The target is a putative signal-transduction protein with CBS domains from Maricaulis.

Target sequence: MIVDAILRSKGRDVITIREMATLEEAARLLDSHAIGALLVEDGAGRPIAVLSERDLVREMALHGAACLQRPVAQALTQAFVVAGRDIQLNALMVLMTERRVRHVPILEGEQLLGIISIGDVVKAKIADMEAETAALQAYIRS

Starting binder sequence: MDDEDKEFKEFLKRQYEKFKEAGFNLPAEFFEELLFMFQEDGLSASDFDRDTLEALKKFARLPAELIERLKRRRRRRRRRR

In silico complex, binder last:
């Protein structure tokens, strides 16, 4: 429910990349779409990982510009962390913190519903806390 | 850590301490989690768009007003007793 609201607000379009595509191709997609992460798919089109700008920065630090010719598959260092559509907002933030990920794909079965970032979670938590603050202010006035 | 990240980290620490002292546990825990991610997980101000950063700063100001109203209500109640 909370996840559905976030996905409706930000849109459901997810930019994907094949695991055998190059990091240069990944960089172009991230830049051209002004996004921080891509969903990585295997040869069958199944989601297998998230590739982020941070992953690209790490590859550049390790291998220099030669990393751009390497496949996306060789840059994946994080476990594939996903969640279902019924995950609660606090649980999603805890998941991101404990698993050290900034983007979590939302799946229902094998269907990708979208990707939620730490920024999306923070924005939603602010909205929740603002509603609670407003309710308290109304109570105090009464 | 660049200047923007230093400022954002200090902002988060100030909000955590402010809400902790005032007894607003949910906001305090929220800012504590963000501060932890900055210190331990390499979270950066660049992980947030401008709208989100502005919303965070705006939200931080609202509890300050509420804190002052609560202090004023306590003074009024004491005078009535």
């Amino acid at each position: 429910m909370i996840v559905d609201a976030i996905l409706r607000s930000k849109g459901r379009d997810v930019i994907t990349i094949r695991e055998m595509a190059t990091l240069e191709e990944a960089a172009r997609l991230l830049d051209s779409h002004a996004i921080g992460a891509l969903l990585v798919e295997d040869g069958a089109g199944r989601p297998i990982a998230v590739l982020s700008e941070r992953d690209l920065v790490r590859e550049m630090a390790l291998h220099g510009a030669a990393c751009l010719q390497r496949p996306v598959a060789q840059a994946l260092t994080q476990a594939f962390v996903v969640a279902g559509r019924d995950i609660q907002l606090n649980a999603l933030m805890v998941l991101m913190t404990e698993r050290r990920v900034r983007h979590v794909p939302i799946l229902e079965g094998e269907q990708l519903l979208g990707i939620i970032s730490i920024g999306d979670v923070v924005k939603a938590k602010i909205a929740d806390m603002e509603a609670e603050t407003a309710a308290l202010q109304a109570y105090i006035r009464s | 850590m660049d200047d923007e990240d230093k400022e954002f980290k200090e902002f988060l620490k100030r909000q955590y301490e402010k809400f902790k002292e005032a007894g607003f546990n949910l906001p305090a825990e929220f800012f504590e989690e963000l501060l932890f991610m900055f210190q331990e997980d390499g979270l950066s101000a660049s992980d947030f768009d401008r709208d989100t950063l502005e919303a965070l700063k705006k939200f931080a100001r609202l509890p300050a007003e509420l804190i002052e109203r609560l202090k004023r209500r306590r003074r009024r109640r004491r005078r009535r007793r």

Nothing here is measured; every structure and outcome is a computed prediction.

Variant 1 changes binder phenylalanine 36 to tyrosine, methionine 37 to isoleucine and glutamate 40 to aspartate. The predicted binding outlook is negative. Phe36 and Met37 originally rest against target Thr97 and Ile118, respectively. The variant cannot be placed reliably, so the cause is unclear, and the starting sequence remains the working design.

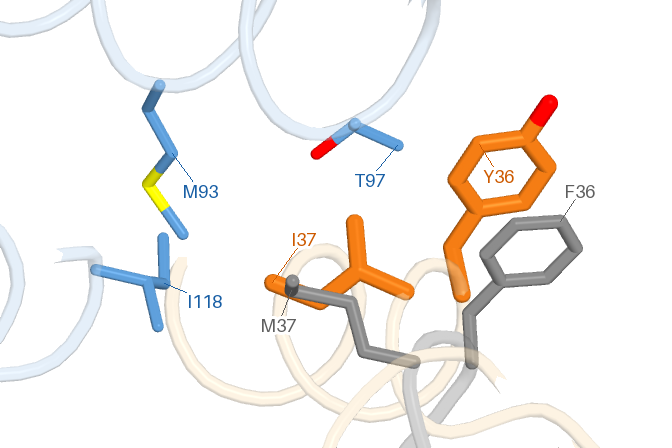
Methionine 37 to isoleucine and phenylalanine 36 to tyrosine (old side chains gray, new orange), with target Met93, Thr97 and Ile118 (blue). Dashes in these pictures mark polar contacts in a single prediction; some don't hold up in repeat predictions, and the text doesn't count them.

Variant 2, leucine 34 to isoleucine and leucine 66 to valine, is annotated as strongly affinity-reducing in the prediction. Leu34 meets target Met93, and Leu66 meets target Leu136, Gln137 and Ile140. No dependable complex emerges after substitution. Both replacements branch near the backbone, which may suit their helices poorly.

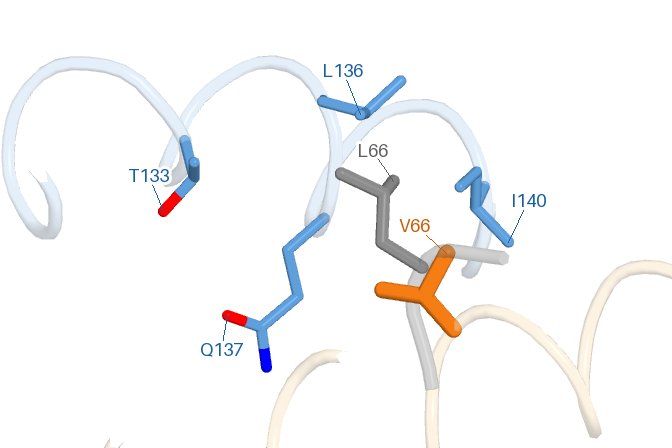
Leucine 66 to valine, with target Leu136, Gln137 and Ile140.

Against the working design, variant 3, phenylalanine 48 to leucine and arginine 72 to alanine, roughly ties on predicted affinity. In the binder's loop, Leu48 loses target Gly119 but keeps Val122, suggesting that a smaller hydrophobic group suffices. Neither residue at 72 steadily touches the target. The variant is not kept.

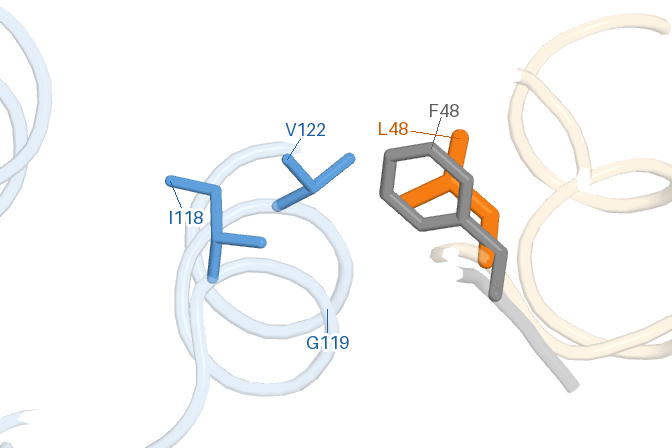
Phenylalanine 48 to leucine, with target Gly119 and Val122.

Variant 4, glutamate 40 to glutamine and phenylalanine 48 to glutamine, shows a large computed loss in affinity. Its placement is uncertain. Glu40 only grazes target Arg100, so the likelier cause is a polar amide at 48 facing hydrophobic target Val122, where leucine is tolerated.

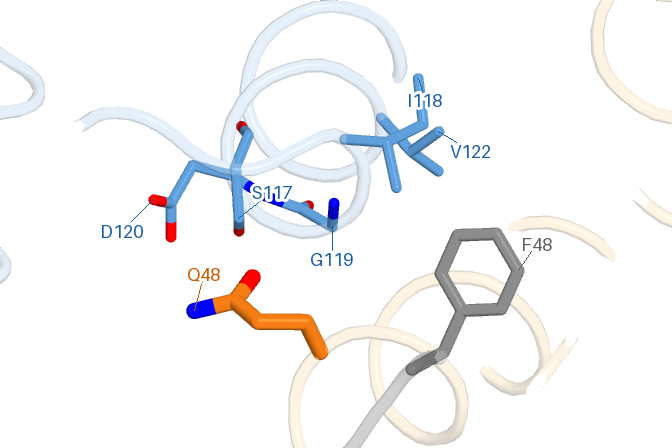
Phenylalanine 48 to glutamine, overlaid on the working design's pose, with target Gly119 and Val122.

Variant 5 takes phenylalanine 30 to tyrosine, aspartate 49 to asparagine, arginine 69 to glutamate and arginine 73 to histidine, giving a large predicted affinity loss. Beforehand, Phe30 nestles among target Met93, Val122, Lys125, Ile126 and Met129, and Arg73 hydrogen-bonds to the backbone of target Ile140. Burying a hydroxyl at 30 could be costly, but there is no trustworthy structure to check.

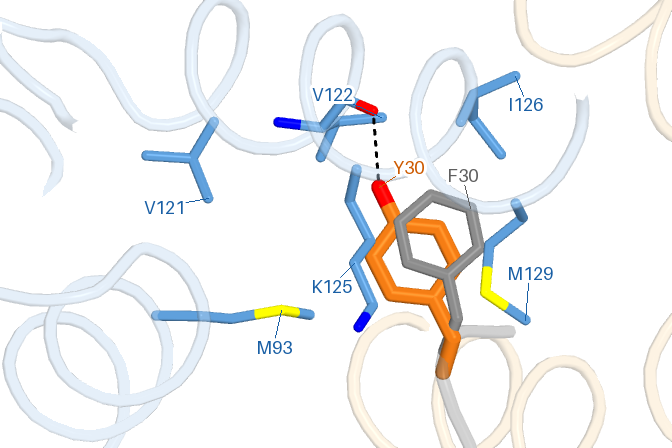
Phenylalanine 30 to tyrosine, with target Met93, Val122, Ile126 and Met129.

Variant 6, phenylalanine 30 to tyrosine, aspartate 47 to tyrosine and leucine 56 to phenylalanine, is expected to lose much of its affinity. It removes Asp47's salt bridge to target Arg102, enlarges the side chain facing target Ile126, and finds no clear binding mode. Tyr30 is again suspect, though not isolated.

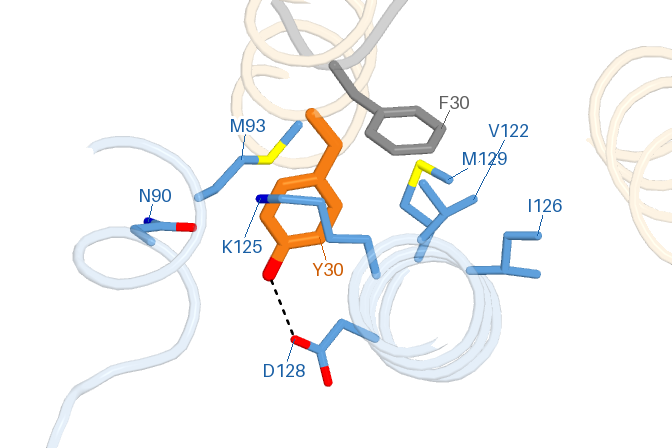
Phenylalanine 30 to tyrosine, with target Met93, Lys125, Ile126 and Met129.

Variant 7 changes phenylalanine 36 to alanine, glycine 42 to aspartate and threonine 52 to tryptophan. The predicted binding outlook is strongly negative. Gly42's backbone normally hydrogen-bonds to target Arg102, and Thr52 lies against target Lys123. Loop strain or crowding is plausible, although the new contacts are unresolved.

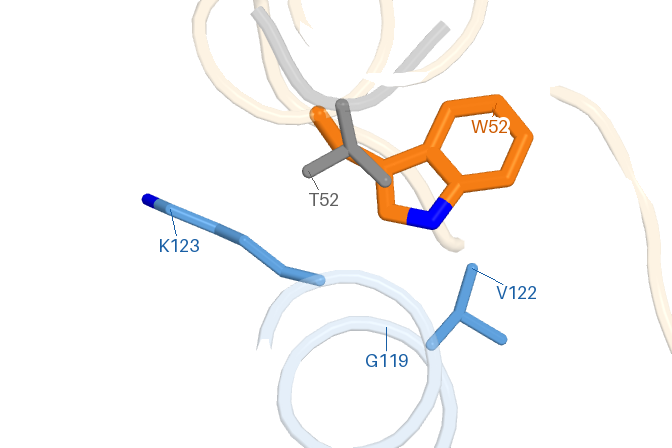
Threonine 52 to tryptophan, with target Gly119, Val122 and Lys123.

For variant 8, phenylalanine 30 to methionine and glutamate 65 to arginine, the computed annotation is roughly affinity-neutral. Met30 retains target Lys125, Ile126 and Met129 while releasing Met93 and Val122. Binder Leu34 picks up target Ile118 and Val122, perhaps compensating. Arg65 has no lasting partner, and the working design stands.

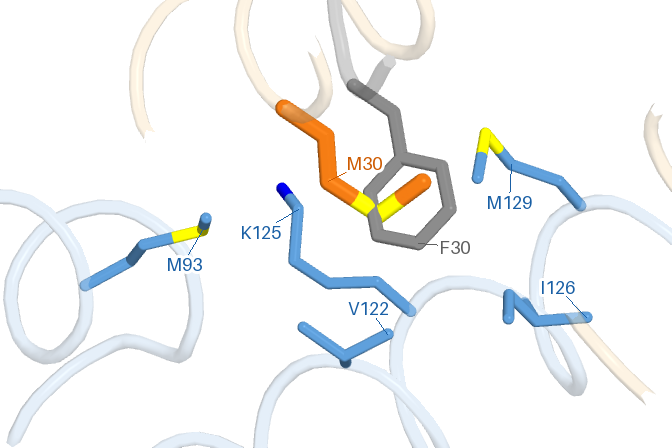
Phenylalanine 30 to methionine, with target Lys125, Ile126 and Met129.

Against the working design, variant 9, methionine 37 to tyrosine and aspartate 41 to tryptophan, loses on predicted affinity. Position 37 trades target Ile118 for Met93 and Thr97, hydrogen-bonding to the latter. Trp41 covers target Thr97, Arg100 and Arg102 but forfeits the salt bridge to Arg100 and backbone hydrogen bonds to Arg54 and Arg102. The added bulk apparently fails to repay these losses.

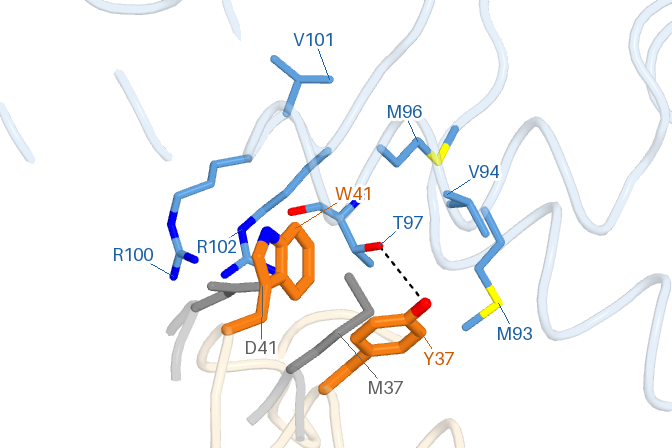
Aspartate 41 to tryptophan and methionine 37 to tyrosine, with target Met93, Thr97, Arg100 and Arg102.

Variant 10, leucine 26 to tyrosine, glycine 42 to tryptophan and phenylalanine 59 to histidine, shows a steep drop in modelled affinity. No convincing complex forms. Replacing Gly42 may disturb the loop at target Arg102, and histidine may poorly reproduce Phe59's packing against target Ile126, Met129 and Glu130.

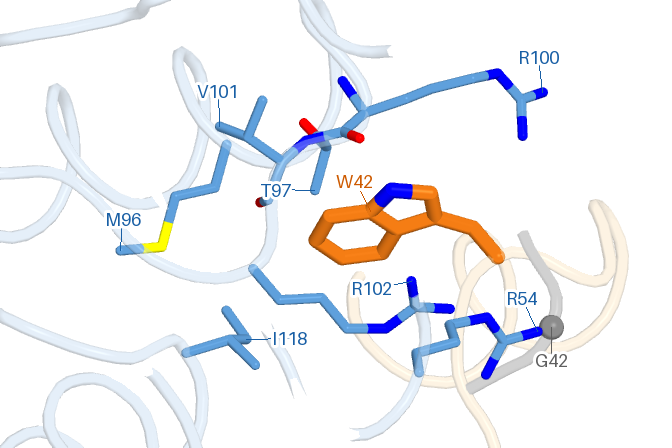
Glycine 42 to tryptophan, with target Arg54, Arg100 and Arg102.

Variant 11 takes leucine 26 to arginine, glutamate 40 to arginine and lysine 58 to arginine, giving a predicted affinity gain. Where Leu26 hardly reaches the target, Arg26 forms salt bridges with its Asp128 and Glu132. Arg40 hydrogen-bonds to the backbone of target Thr97 despite the like charge of target Arg100, and Arg58 brushes target Glu130. The new polar contacts probably help, and this becomes the working design.

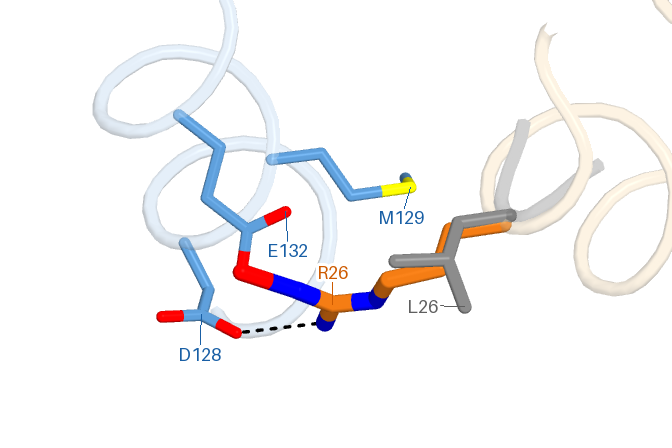
Leucine 26 to arginine, with target Asp128, Met129 and Glu132.

Variant 12, methionine 37 to leucine and aspartate 41 to alanine, is expected to gain affinity. Leu37 keeps target Thr97 and Ile118 and adds Met96. Ala41 gives up the salt bridge to target Arg100 but preserves the backbone hydrogen bond to Arg102. Both residues favor helices and may seat helix 2 better. Both are carried forward.

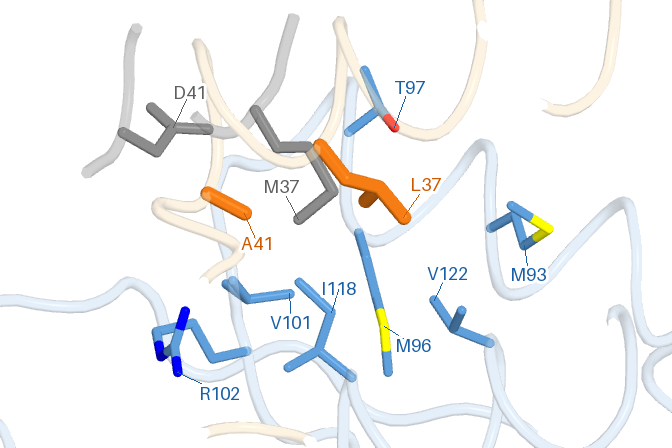
Methionine 37 to leucine and aspartate 41 to alanine, with target Met96, Thr97, Arg102 and Ile118.

Variant 13 changes leucine 34 to alanine, aspartate 47 to asparagine, leucine 56 to phenylalanine and phenylalanine 59 to alanine. The predicted binding outlook is very poor, with no settled placement. The alanines trim side chains that cover target Val122, Met129 and Thr133, while Asn47 lacks the charge that pairs with target Arg102. Any of the substitutions could contribute.

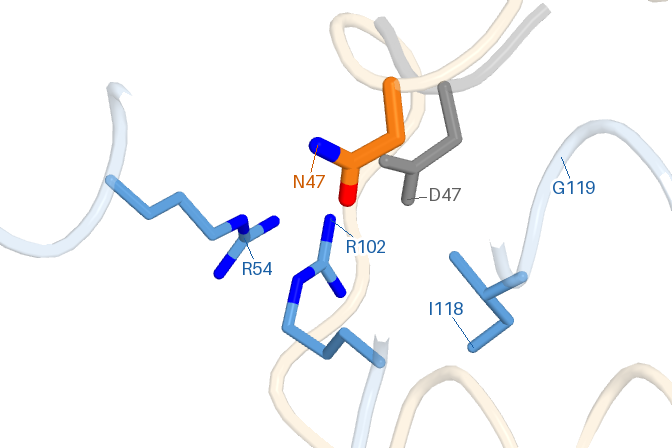
Aspartate 47 to asparagine, overlaid on the working design's pose, with target Arg54, Arg102 and Ile118.

Variant 14, phenylalanine 36 to tryptophan and aspartate 47 to glutamate, is predicted to be strongly affinity-reducing. Glu47 leaves target Ile118 but pairs with Arg54 as well as Arg102, and position 36 still only skims target Thr97. Meanwhile, binder Arg40 loses its hydrogen bonds to the backbone of target Thr97 and Glu98. That may matter, but the contacts do not fully explain so large a drop.

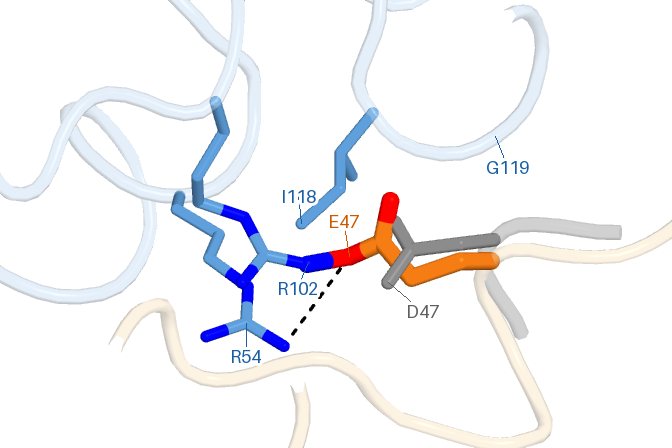
Aspartate 47 to glutamate, with target Arg54, Arg102 and Ile118.

Against the working design, variant 15, arginine 40 to glutamate, leucine 70 to isoleucine and arginine 73 to aspartate, loses on computed affinity. Position 40 exchanges its hydrogen bonds to the target backbone for a salt bridge with target Arg100. On helix 4, positions 70 and 73 let go of the target's Leu136 and Ile140 patch, a plausible part of the cost.

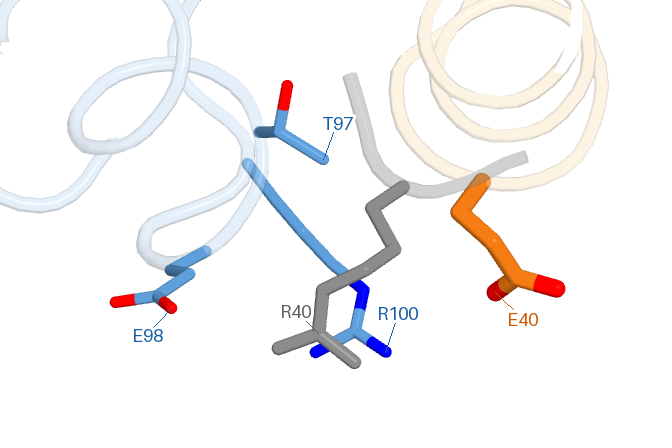
Arginine 40 to glutamate, with target Thr97, Glu98 and Arg100.

Variant 16, glutamate 33 to glutamine, serine 46 to aspartate, phenylalanine 59 to tyrosine and leucine 62 to methionine, shows a computed gain in affinity. Gln33 stays on target Met93, Tyr59 keeps target Met129 but loses Thr133, and positions 46 and 62 remain peripheral. Binder Phe48 newly reaches target Ile126, but the contacts offer no clear explanation. All four substitutions enter the working design.

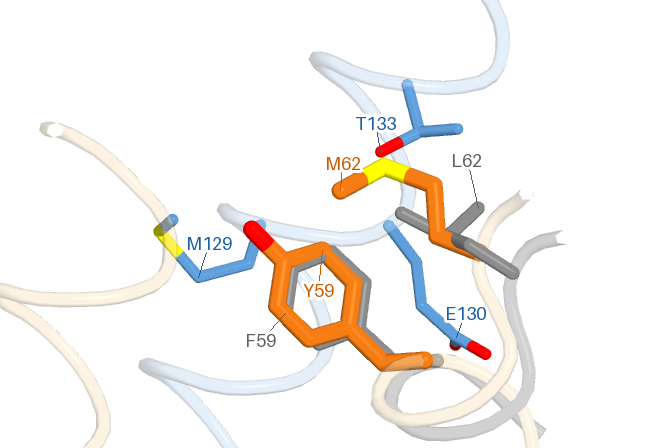
Phenylalanine 59 to tyrosine and leucine 62 to methionine, with target Met129, Glu130 and Thr133.

Variant 17 takes phenylalanine 36 to aspartate and arginine 72 to alanine, giving approximate parity in predicted affinity. Packing between position 36 and target Thr97 fades to a light touch, and position 72 remains unengaged. The ring seems dispensable, but the variant is not adopted.

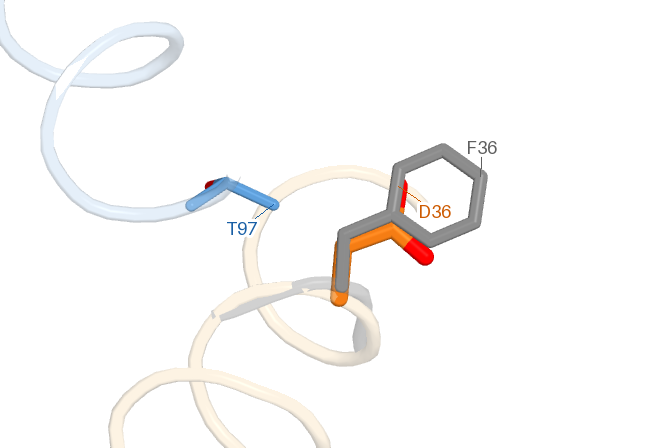
Phenylalanine 36 to aspartate, with target Thr97.

Variant 18, tyrosine 16 to phenylalanine, phenylalanine 36 to aspartate, arginine 40 to asparagine and arginine 73 to isoleucine, is expected to keep about the same affinity. Asn40 hydrogen-bonds to target Arg100 instead of Thr97 and removes a like-charge pairing. This may offset weaker contact from Asp36 to target Thr97 and from Ile73 to target Ile140. Position 16 stays off the interface, and the working design is unchanged.

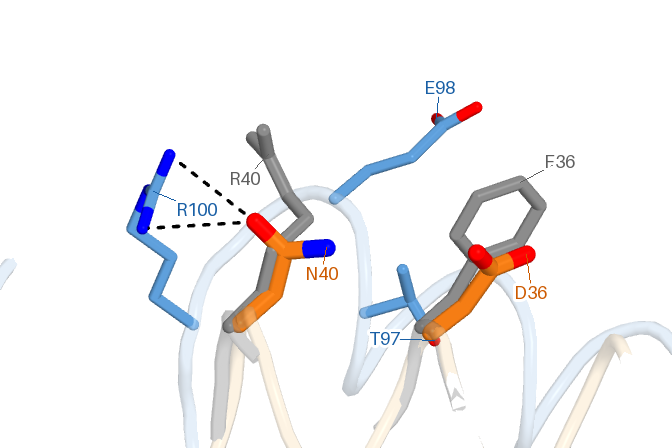
Arginine 40 to asparagine and phenylalanine 36 to aspartate, with target Thr97, Glu98 and Arg100.

The best design overall is variant 16, which inherits the substitutions of variants 11 and 12. Its interface is modelled with confidence, and it is predicted to bind far better than the start.

Final sequence: MDDEDKEFKEFLKRQYEKFKEAGFNRPAEFFEQLLFLFQRAGLSADDFDRDTLEALKRYARMPAELIERLKRRRRRRRRRR

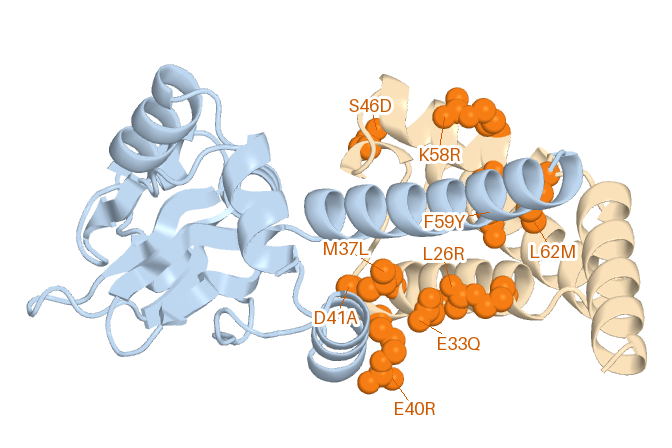
The whole final complex, with the target pale blue, the binder pale orange and side chains that differ from the start as orange spheres.

The predictions favor a binder that covers the target's hydrophobic surface at Met96, Ile118, Val122, Ile126 and Met129. The binder does this with Phe30, Leu34 and Leu37 on helix 2, Leu43 and Phe48 in the loop, and Leu56 and Tyr59 on helix 3. Methionine at 30 and leucine at 48 appear acceptable. On helix 4, binder Leu66 and Leu70 extend the coverage to target Leu136 and Ile140.

Around this core, the favored design matches charges: binder Arg26 and Arg58 pair with target Glu132 and Glu130, and binder Asp47 and Asp49 with target Arg102 and Lys123. Small residues at binder 41 and 42 offer their backbone to target Arg102, while binder position 40 accommodates a hydrogen-bonding arginine or asparagine.

The predictions argue against adding polar groups at binder 30 or 48, bulky rings at 37, 41, 52 or 56, and isoleucine or valine in place of the interface leucines. They also disfavor replacing Gly42 or Asp47, even when a salt bridge is gained. Because every variant combines substitutions, these preferences remain inferences about each position.